Client: How can a nanobody grip a site that mixes exposed strand backbone, which needs hydrogen-bond partners, with greasy side chains and scattered charges? The target is the 14.7 kDa ribonuclease H-like protein from Acidobacteriota.

Target sequence: MITAYTDGGARGNPGPAGYGVHILDGDDNTLAELVGPLGHATNNVAEYSGLIAALQWAVDHGHRRVRVRMDSELVIKQMRGEYKVKHATMQELHADAKRLIAKLERVTFEHVRREQNKVADGLSNQAMDIVEGKPPAEAPAAAAPAEPALLAPRAISIPRPPKPEQAGKGGRPSAPRFDFDLE

Starting nanobody: EVQLLESGGGEVQPGGSLRLSCAASGFTFGIYDMSWYRQAPGKQREWVSTIFPFEGTQYAESVKGRFTISRDNAKNTLYLQMSSLRAEDTAVYYCATAVLIRGNGGRWRPQYWGQGTLVTVKP

Predicted complex (target, then binder):
């Protein structure tokens, strides 16, 4: 059984939005971290998207039993069938989550407080920073050296969102590194 | 099983146009931000463009005004319309998710990648 901590948010509602996912094995070792920028969306779209990304990861990696921990009581109640899903976009995302759950043996939902969800929260902020073209939250804001090409993904940095008239705002982000090791 | 399959590459004269496609399957395409990357011979892969699932597009400065990223969620397909092509645009073009993944303490990388399609702009 794996545990997935998910968090989604937006800066404004709607606004720059993203999600974070932190996935742990049965011994609390990190299996994966996900950062998912979304563009401009609502908080609830971001929460559902993070849930879907966590469930998709579990399906991809052959995990059959998933414990989901998240800070959204609304999403949890909707997934349990306790609340109706009213808006068309939420209905689509809810259906997408249900289709992924149908590929799994067991999925449980647990509400956690924000202080228990710090890693996923940090990852979601990195996702929103990518949408806004800001440095990721875990990179030092000042004096961070460019990562060496030998230890970094080749030619990959977290792209700053193109803002047509925004030149010279903020420093270039020291992006999370990409590794093109796909063979 | 997740698959990203690029097509539409080929040879073109300078100033010409091509449209690349990326067929996606095995994941919930509509909630994933999608990107194009390219790798020129002897160079590192570089980011080209991103389209977010809900609103927004981003372009590398070298392609702004010449390339247009788009998606069709009903067909699970990502597109890159390339115009005013130049010799420096010669590369293998890769479709990828823009969702970043890493293991414990590892490097960030796109979660899913395609196998690439070659674009050659003749000198």
């Amino acid at each position: 059984m794996i545990t997935a901590y998910t968090d989604g948010g937006a800066r404004g509602n709607p606004g720059p939005a993203g999600y974070g996912v932190h996935i742990l094995d049965g011994d609390d070792n990190t299996l994966a971290e996900l950062v998912g920028p979304l563009g401009h969306a609502t908080n609830n779209v971001a929460e559902y998207s993070g849930l879907i990304a966590a469930l998709q990861w579990a399906v991809d990696h052959g995990h059959r039993r998933v414990r989901v921990r998240m800070d959204s009581e609304l999403v949890i109640k909707q997934m349990r069938g306790e609340y109706k899903v009213k808006h068309a976009t939420m209905q689509e995302l809810h259906a997408d989550a249900k289709r992924l759950i149908a590929k799994l043996e067991r999925v449980t939902f647990e509400h956690v407080r924000r202080e228990q969800n710090k890693v996923a929260d940090g990852l979601s902020n990195q996702a929103m920073d990518i949408v806004e073209g800001k440095p990721p939250a875990e990179a030092p804001a000042a004096a961070a050296p460019a990562e060496p090409a030998l230890l970094a993904p080749r030619a990959i940095s977290i792209p700053r969102p193109p803002k047509p008239e925004q030149a010279g705002k903020g420093g270039r982000p020291s992006a999370p590194r990409f590794d093109f090791d796909l063979e | 099983e997740v698959q990203l399959l690029e097509s539409g590459g080929g040879e073109v004269q300078p100033g010409g146009s091509l449209r690349l496609s990326c067929a996606a399957s095995g994941f919930t395409f509509g909630i994933y931000d999608m990107s194009w990357y390219r790798q020129a011979p002897g160079k590192q892969r570089e980011w080209v463009s991103t389209i977010f699932p809900f609103e927004g597009t981003q372009y590398a400065e070298s392609v702004k005004g010449r390339f247009t990223i788009s998606r069709d969620n009903a067909k699970n397909t990502l597109y890159l319309q390339m115009s005013s092509l130049r010799a420096e645009d010669t590369a293998v073009y890769y479709c990828a998710t823009a969702v970043l993944i890493r293991g414990n303490g590892g490097r960030w990388r796109p979660q899913y990648w395609g196998q690439g399609t070659l674009v050659t702009v003749k000198p």

Consultant: It has to match both shape and chemistry. Every structure and outcome here is computed from a predicted interface, not measured. Numbering is sequential along each chain, with no antibody scheme.

Client: What about G103E with R107P, in the binder's CDR3 loop? G103 only grazes target L31 and A32, and R107 has no lasting contact.

Consultant: Predicted affinity increases greatly, and both mutations are carried forward. The binder shifts, and E103 rests against target A32 and hydrogen-bonds to W57 and H61. P107 makes no lasting contact, and binder I101 leaves target A32. Losing a glycine and gaining a proline may restrain the loop, but neither mutation can be credited alone.

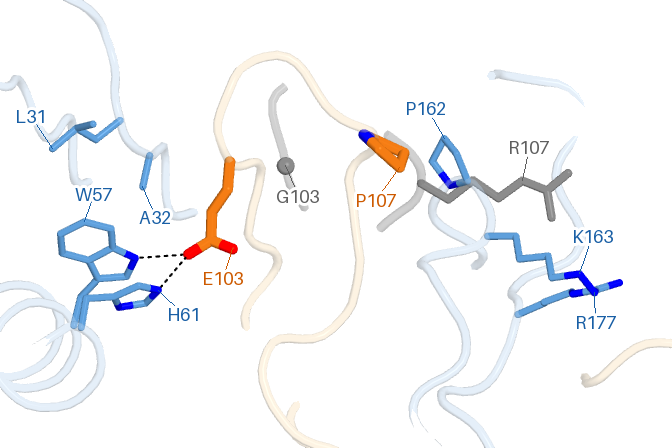
G103E and R107P near target L31, A32, W57 and H61, with old side chains gray, new ones orange and target residues blue. In every panel, a dashed line is a polar contact in that particular model; the description keeps to bonds found in a majority of the models.

Client: And W108L? This CDR3 tryptophan lies against target E33, V35, L123 and P140.

Consultant: The design comes out behind the best design so far in the prediction. The binder sits differently, and leucine retains only V35 of those partners. It probably cannot span the surface that the broad indole ring covers.

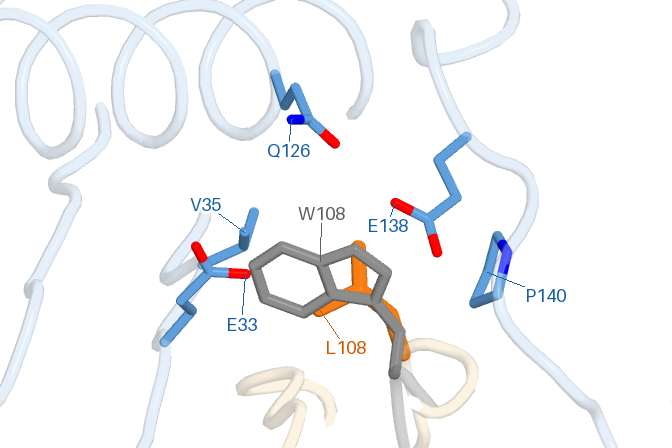
W108L near target E33, V35 and P140, with the old binder overlaid on the new pose.

Client: Suppose W108L comes with N104S? Binder N104, also in CDR3, shares a backbone hydrogen bond with target L31.

Consultant: The pair is predicted to be harmful. S104 merely brushes L31, while L108 touches target V35 and bonds to the backbone of A141. Binder I101 and R102 gain packing on target A32 and E33, respectively, but apparently too little to replace the lost contacts.

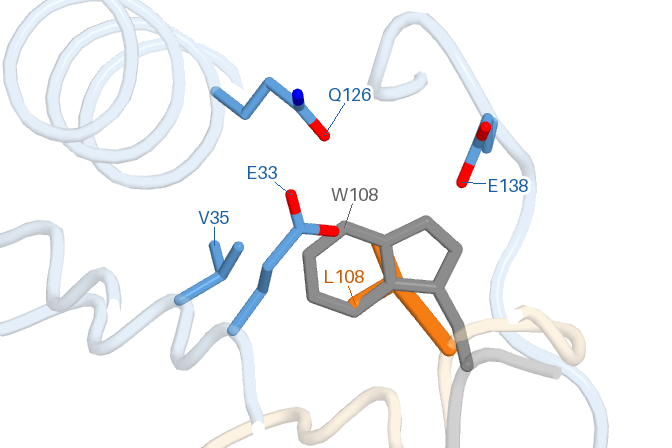
W108L near target E33 and V35, with the old binder overlaid on the new pose.

Client: In CDR1, binder D33 sits against target P37. What does D33Y do?

Consultant: Predicted affinity decreases. Tyrosine still meets P37, but the binder shifts, perhaps because a large ring is awkward to fit here.

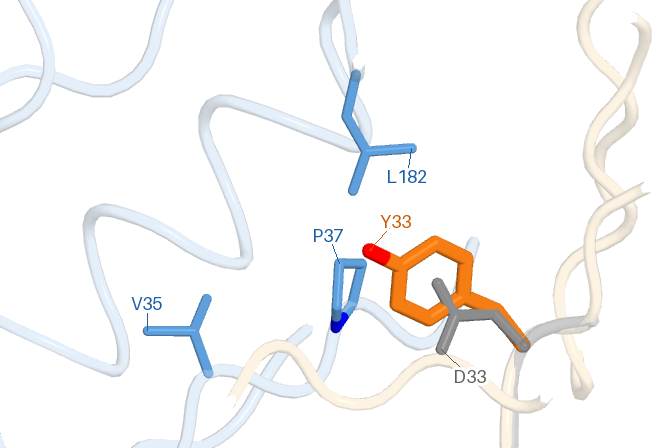
D33Y near target V35 and P37, with the old binder overlaid on the new pose.

Client: And D33G, at the same contact with target P37?

Consultant: This comes out ahead in the prediction, so D33G joins G103E and R107P in the best design so far. Glycine hardly reaches P37, and binder T28 loses target I52 as the pose adjusts. The contacts do not explain the gain; removing bulk or a charge beside the nonpolar proline may help.

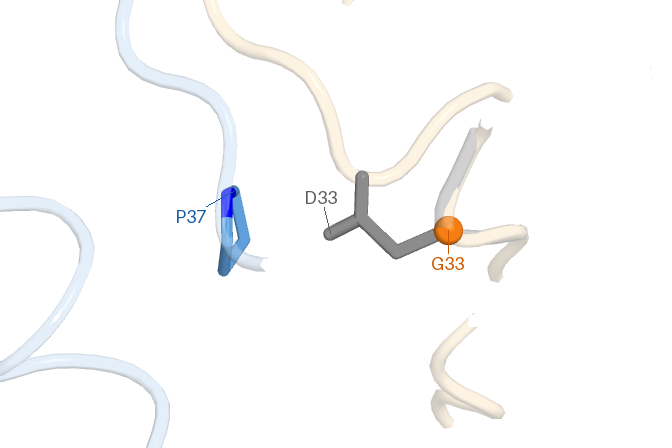
D33G beside target P37, with the old binder overlaid on the new pose.

Client: What about P110Y? This CDR3 proline has no stable partner in the best design so far.

Consultant: Predicted affinity stays about level, and proline remains. Tyrosine finds no partner either, so its ring probably adds little. Binder V99 also slips off target G36.

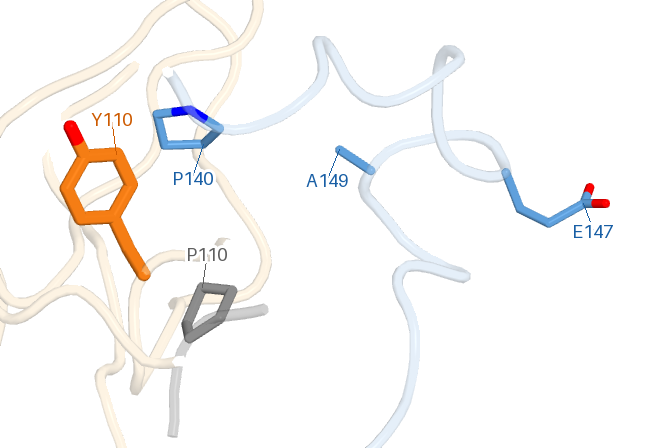
P110Y with target P140, E147 and A149.

Client: Its neighbour R109 also lacks a regular target contact. How does R109K fare?

Consultant: It is predicted to be harmless, but is not adopted. Lysine keeps the positive charge and is similarly unengaged, which may be why little changes.

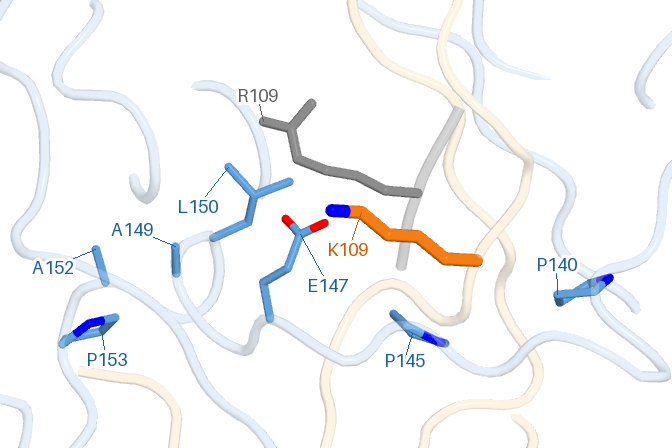
R109K with target P145, E147 and A149.

Client: Take E55T with P107N. In CDR2, E55 pairs its backbone with that of target H40, while binder P107 has no settled contact.

Consultant: The prediction is essentially a tie, so neither is kept. T55 preserves the bond, plausibly because it needs no particular side chain, and N107 stays free of the target.

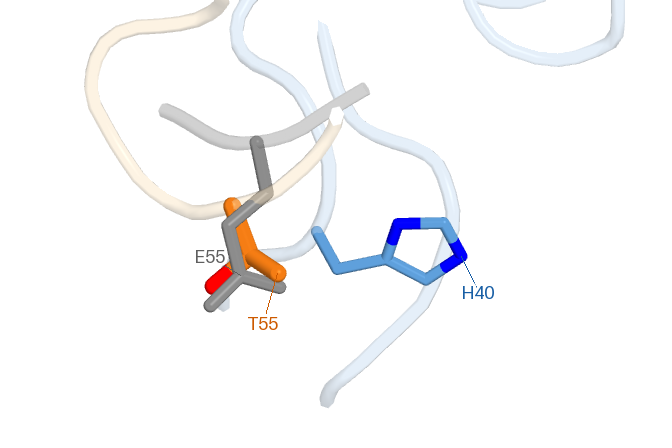
E55T beside target H40.

Client: What of Q58K with R109K? CDR2's Q58 hydrogen-bonds to the backbone of target I130 and V131; R109 has no consistent partner.

Consultant: Predicted affinity hardly moves, and both are set aside. K58 loses the I130 bond but both bonds to and leans on V131, possibly an even trade. K109 remains unengaged.

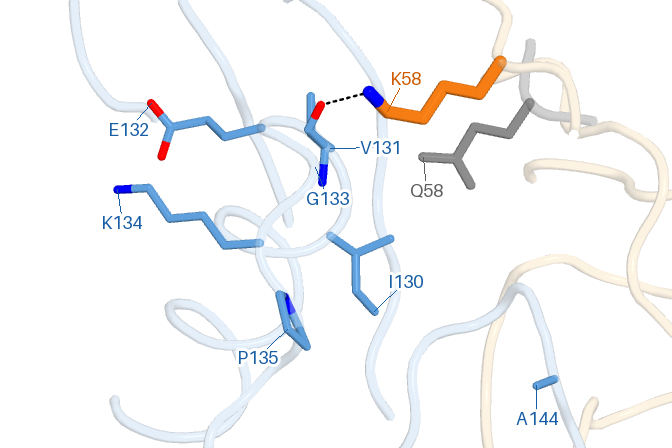
Q58K near target I130, V131 and E132.

Client: Binder F52, in CDR2, covers target P37, L38, G39 and V131. What happens with F52V?

Consultant: The mutation is predicted to be harmless, though F52 stays. Valine loses V131, and the bonds from binder E55 to target H40 and binder Q58 to target V131 disappear. It still covers P37 through G39, suggesting that a smaller hydrophobic group suffices.

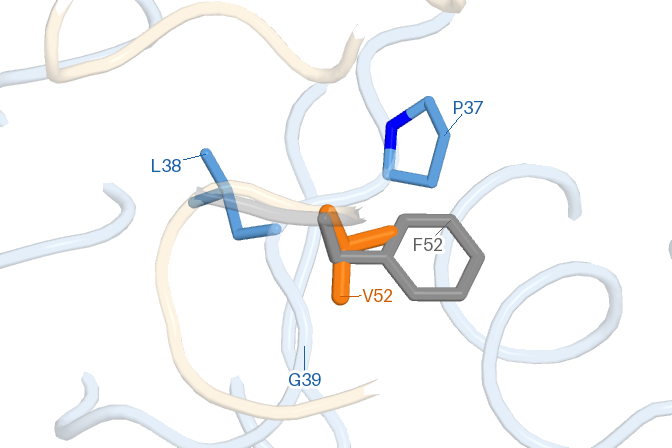
F52V near target P37, L38 and G39, with the old binder overlaid on the new pose.

Client: And E103V? The binder's glutamate touches target A32 and hydrogen-bonds to W57 and H61.

Consultant: The design draws level in the prediction, leaving E103 in place. Valine loses those contacts and only skims target L31, so the glutamate's bonds seem dispensable. They may barely repay the cost of taking a charge out of water.

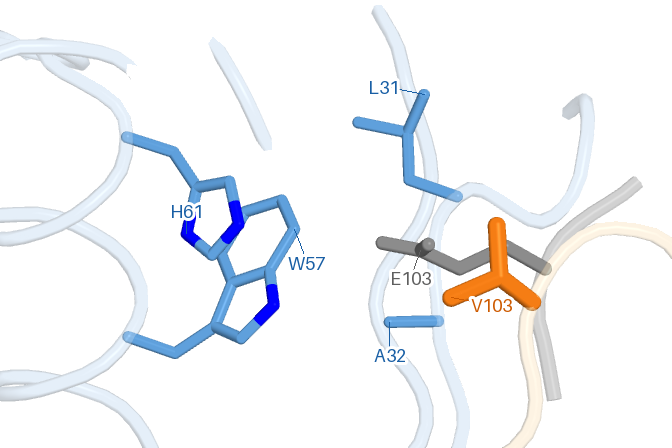
E103V with target L31, A32, W57 and H61.

Client: CDR3's R102 holds target E33 through a backbone hydrogen bond and a salt bridge. What about R102I?

Consultant: Expected affinity is much the same, and arginine is retained. The salt bridge goes while the backbone bond survives, which suggests that main-chain pairing matters more here than charge.

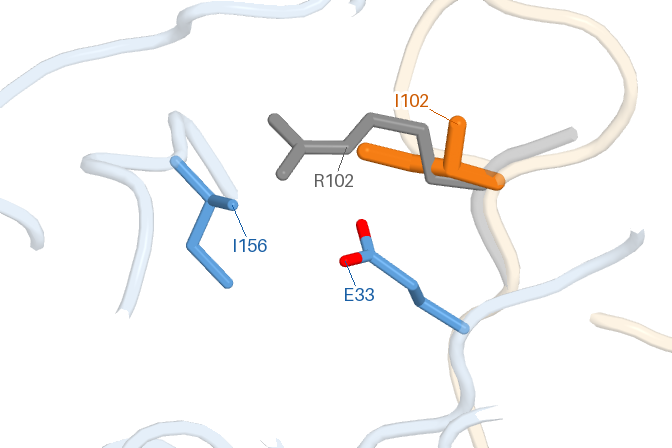
R102I near target E33, with the old binder overlaid on the new pose.

Client: How about N104R? Binder N104 now only brushes target T30 and L31.

Consultant: It is predicted to be neutral and is not kept. Arginine brushes the same pair, probably too lightly to matter.

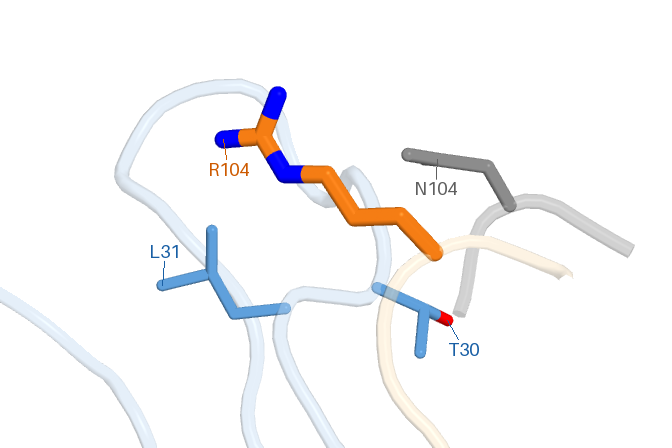
N104R beside target T30 and L31.

Client: Consider T28Q with Y112N. CDR1's T28 touches target D96, and CDR3's Y112 both packs against and hydrogen-bonds to target D60.

Consultant: Together they are predicted to be harmless, but neither goes forward. Q28 keeps D96, while N112 lets go of D60. Binder G26 and F27 also lose target Q56, and binder I31 loses target S49. The contacts leave unexplained why these losses cost so little.

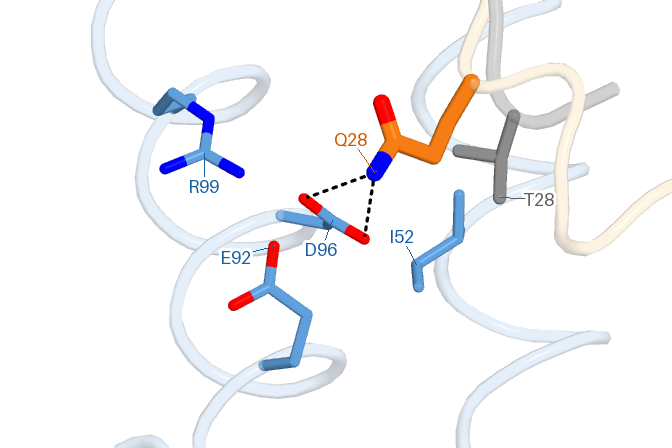
T28Q near target I52 and D96.

Client: What if Q58K accompanies N104R? Binder Q58 bonds to the backbone of target I130 and V131, and binder N104 grazes target T30 and L31.

Consultant: Modelled affinity holds steady, so the best design so far stands. K58 again bonds to and rests on V131, while R104 scarcely reaches target L31 and E165. Neither added charge appears to find a firm acidic partner.

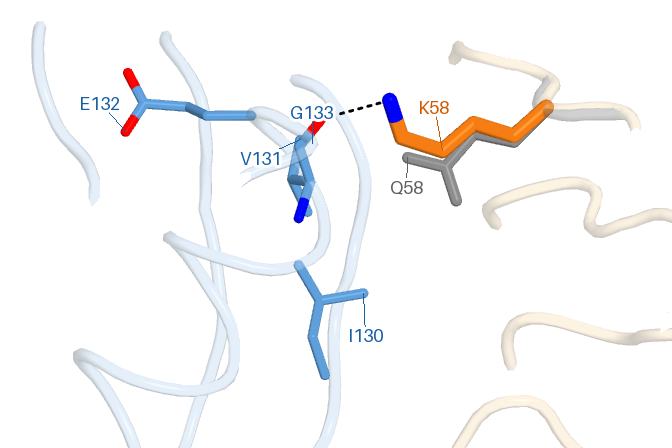
Q58K near target I130 and V131, with the old binder overlaid on the new pose.

Client: And P53L with R109K? CDR2's P53 nestles against target L38, whereas R109 has no persistent contact.

Consultant: This design comes out behind in the prediction. L53 barely meets L38, K109 stays unengaged, and binder G26 and F27 lose target Q56. Since R109K alone is predicted to be harmless, P53L is the likely cause. Proline's rigid ring may hold the loop in a shape that fits.

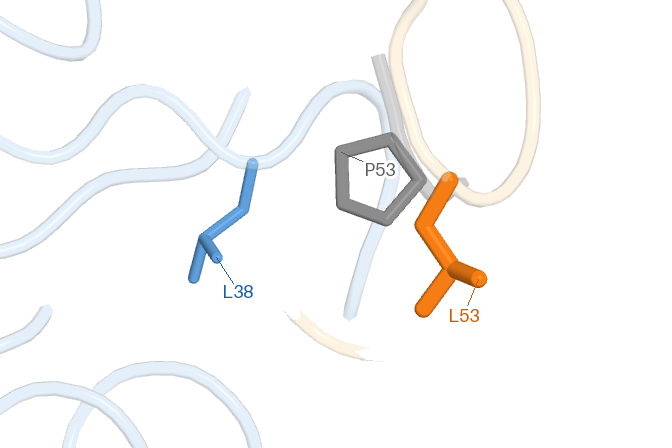
P53L beside target L38, with the old binder overlaid on the new pose.

Client: What does E103L do, given the glutamate's contacts with target A32, W57 and H61?

Consultant: Predicted affinity is about unchanged, and glutamate stays. Leucine keeps A32 without the hydrogen bonds, and binder R102 gains packing against target E33. As with valine, the position seems to tolerate a nonpolar side chain.

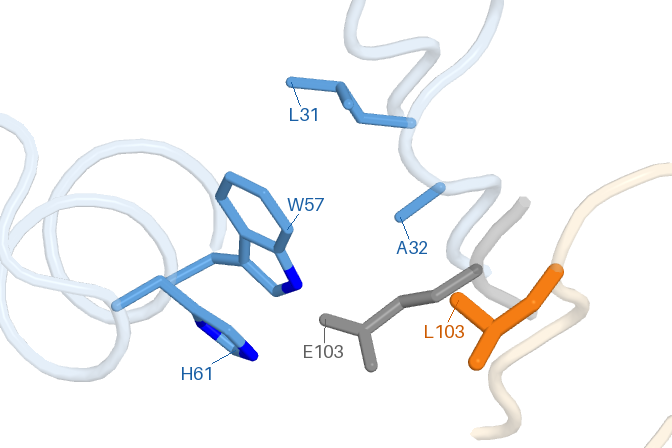
E103L with target L31, A32, W57 and H61.

Client: Which design is best overall?

Consultant: The one carrying D33G, G103E and R107P, which comes out far ahead of the start in the prediction and has a confidently modelled interface.

Its sequence: EVQLLESGGGEVQPGGSLRLSCAASGFTFGIYGMSWYRQAPGKQREWVSTIFPFEGTQYAESVKGRFTISRDNAKNTLYLQMSSLRAEDTAVYYCATAVLIRENGGPWRPQYWGQGTLVTVKP

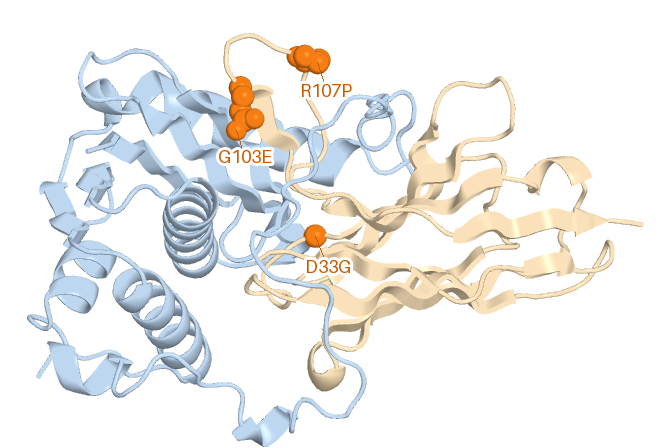
The whole final complex, with the target pale blue, the binder pale orange and side chains that differ from the start as orange spheres.

Client: So what does this target want from a binder?

Consultant: The predictions favor backbone pairing surrounded by hydrophobic packing. Binder R102, L100, F54 and E55 bond to the backbone of target E33, V35, L38 and H40, respectively. Binder I31, F54 and I101 add nonpolar contacts, though no mutation tests them.

The clearest predicted preferences are a broad aromatic at binder position 108, proline at 53, and glycine over aspartate or tyrosine at 33. Either phenylalanine or valine serves at 52. G103E and R107P help as a pair, yet 103 also accepts valine or leucine, and 107 accepts asparagine alongside E55T, so loop shape may matter more than those particular side chains.

The predictions argue against leucine at 108 or 53 and a bulky ring at 33, and they show no reward for extra positive charge at 58 or 104.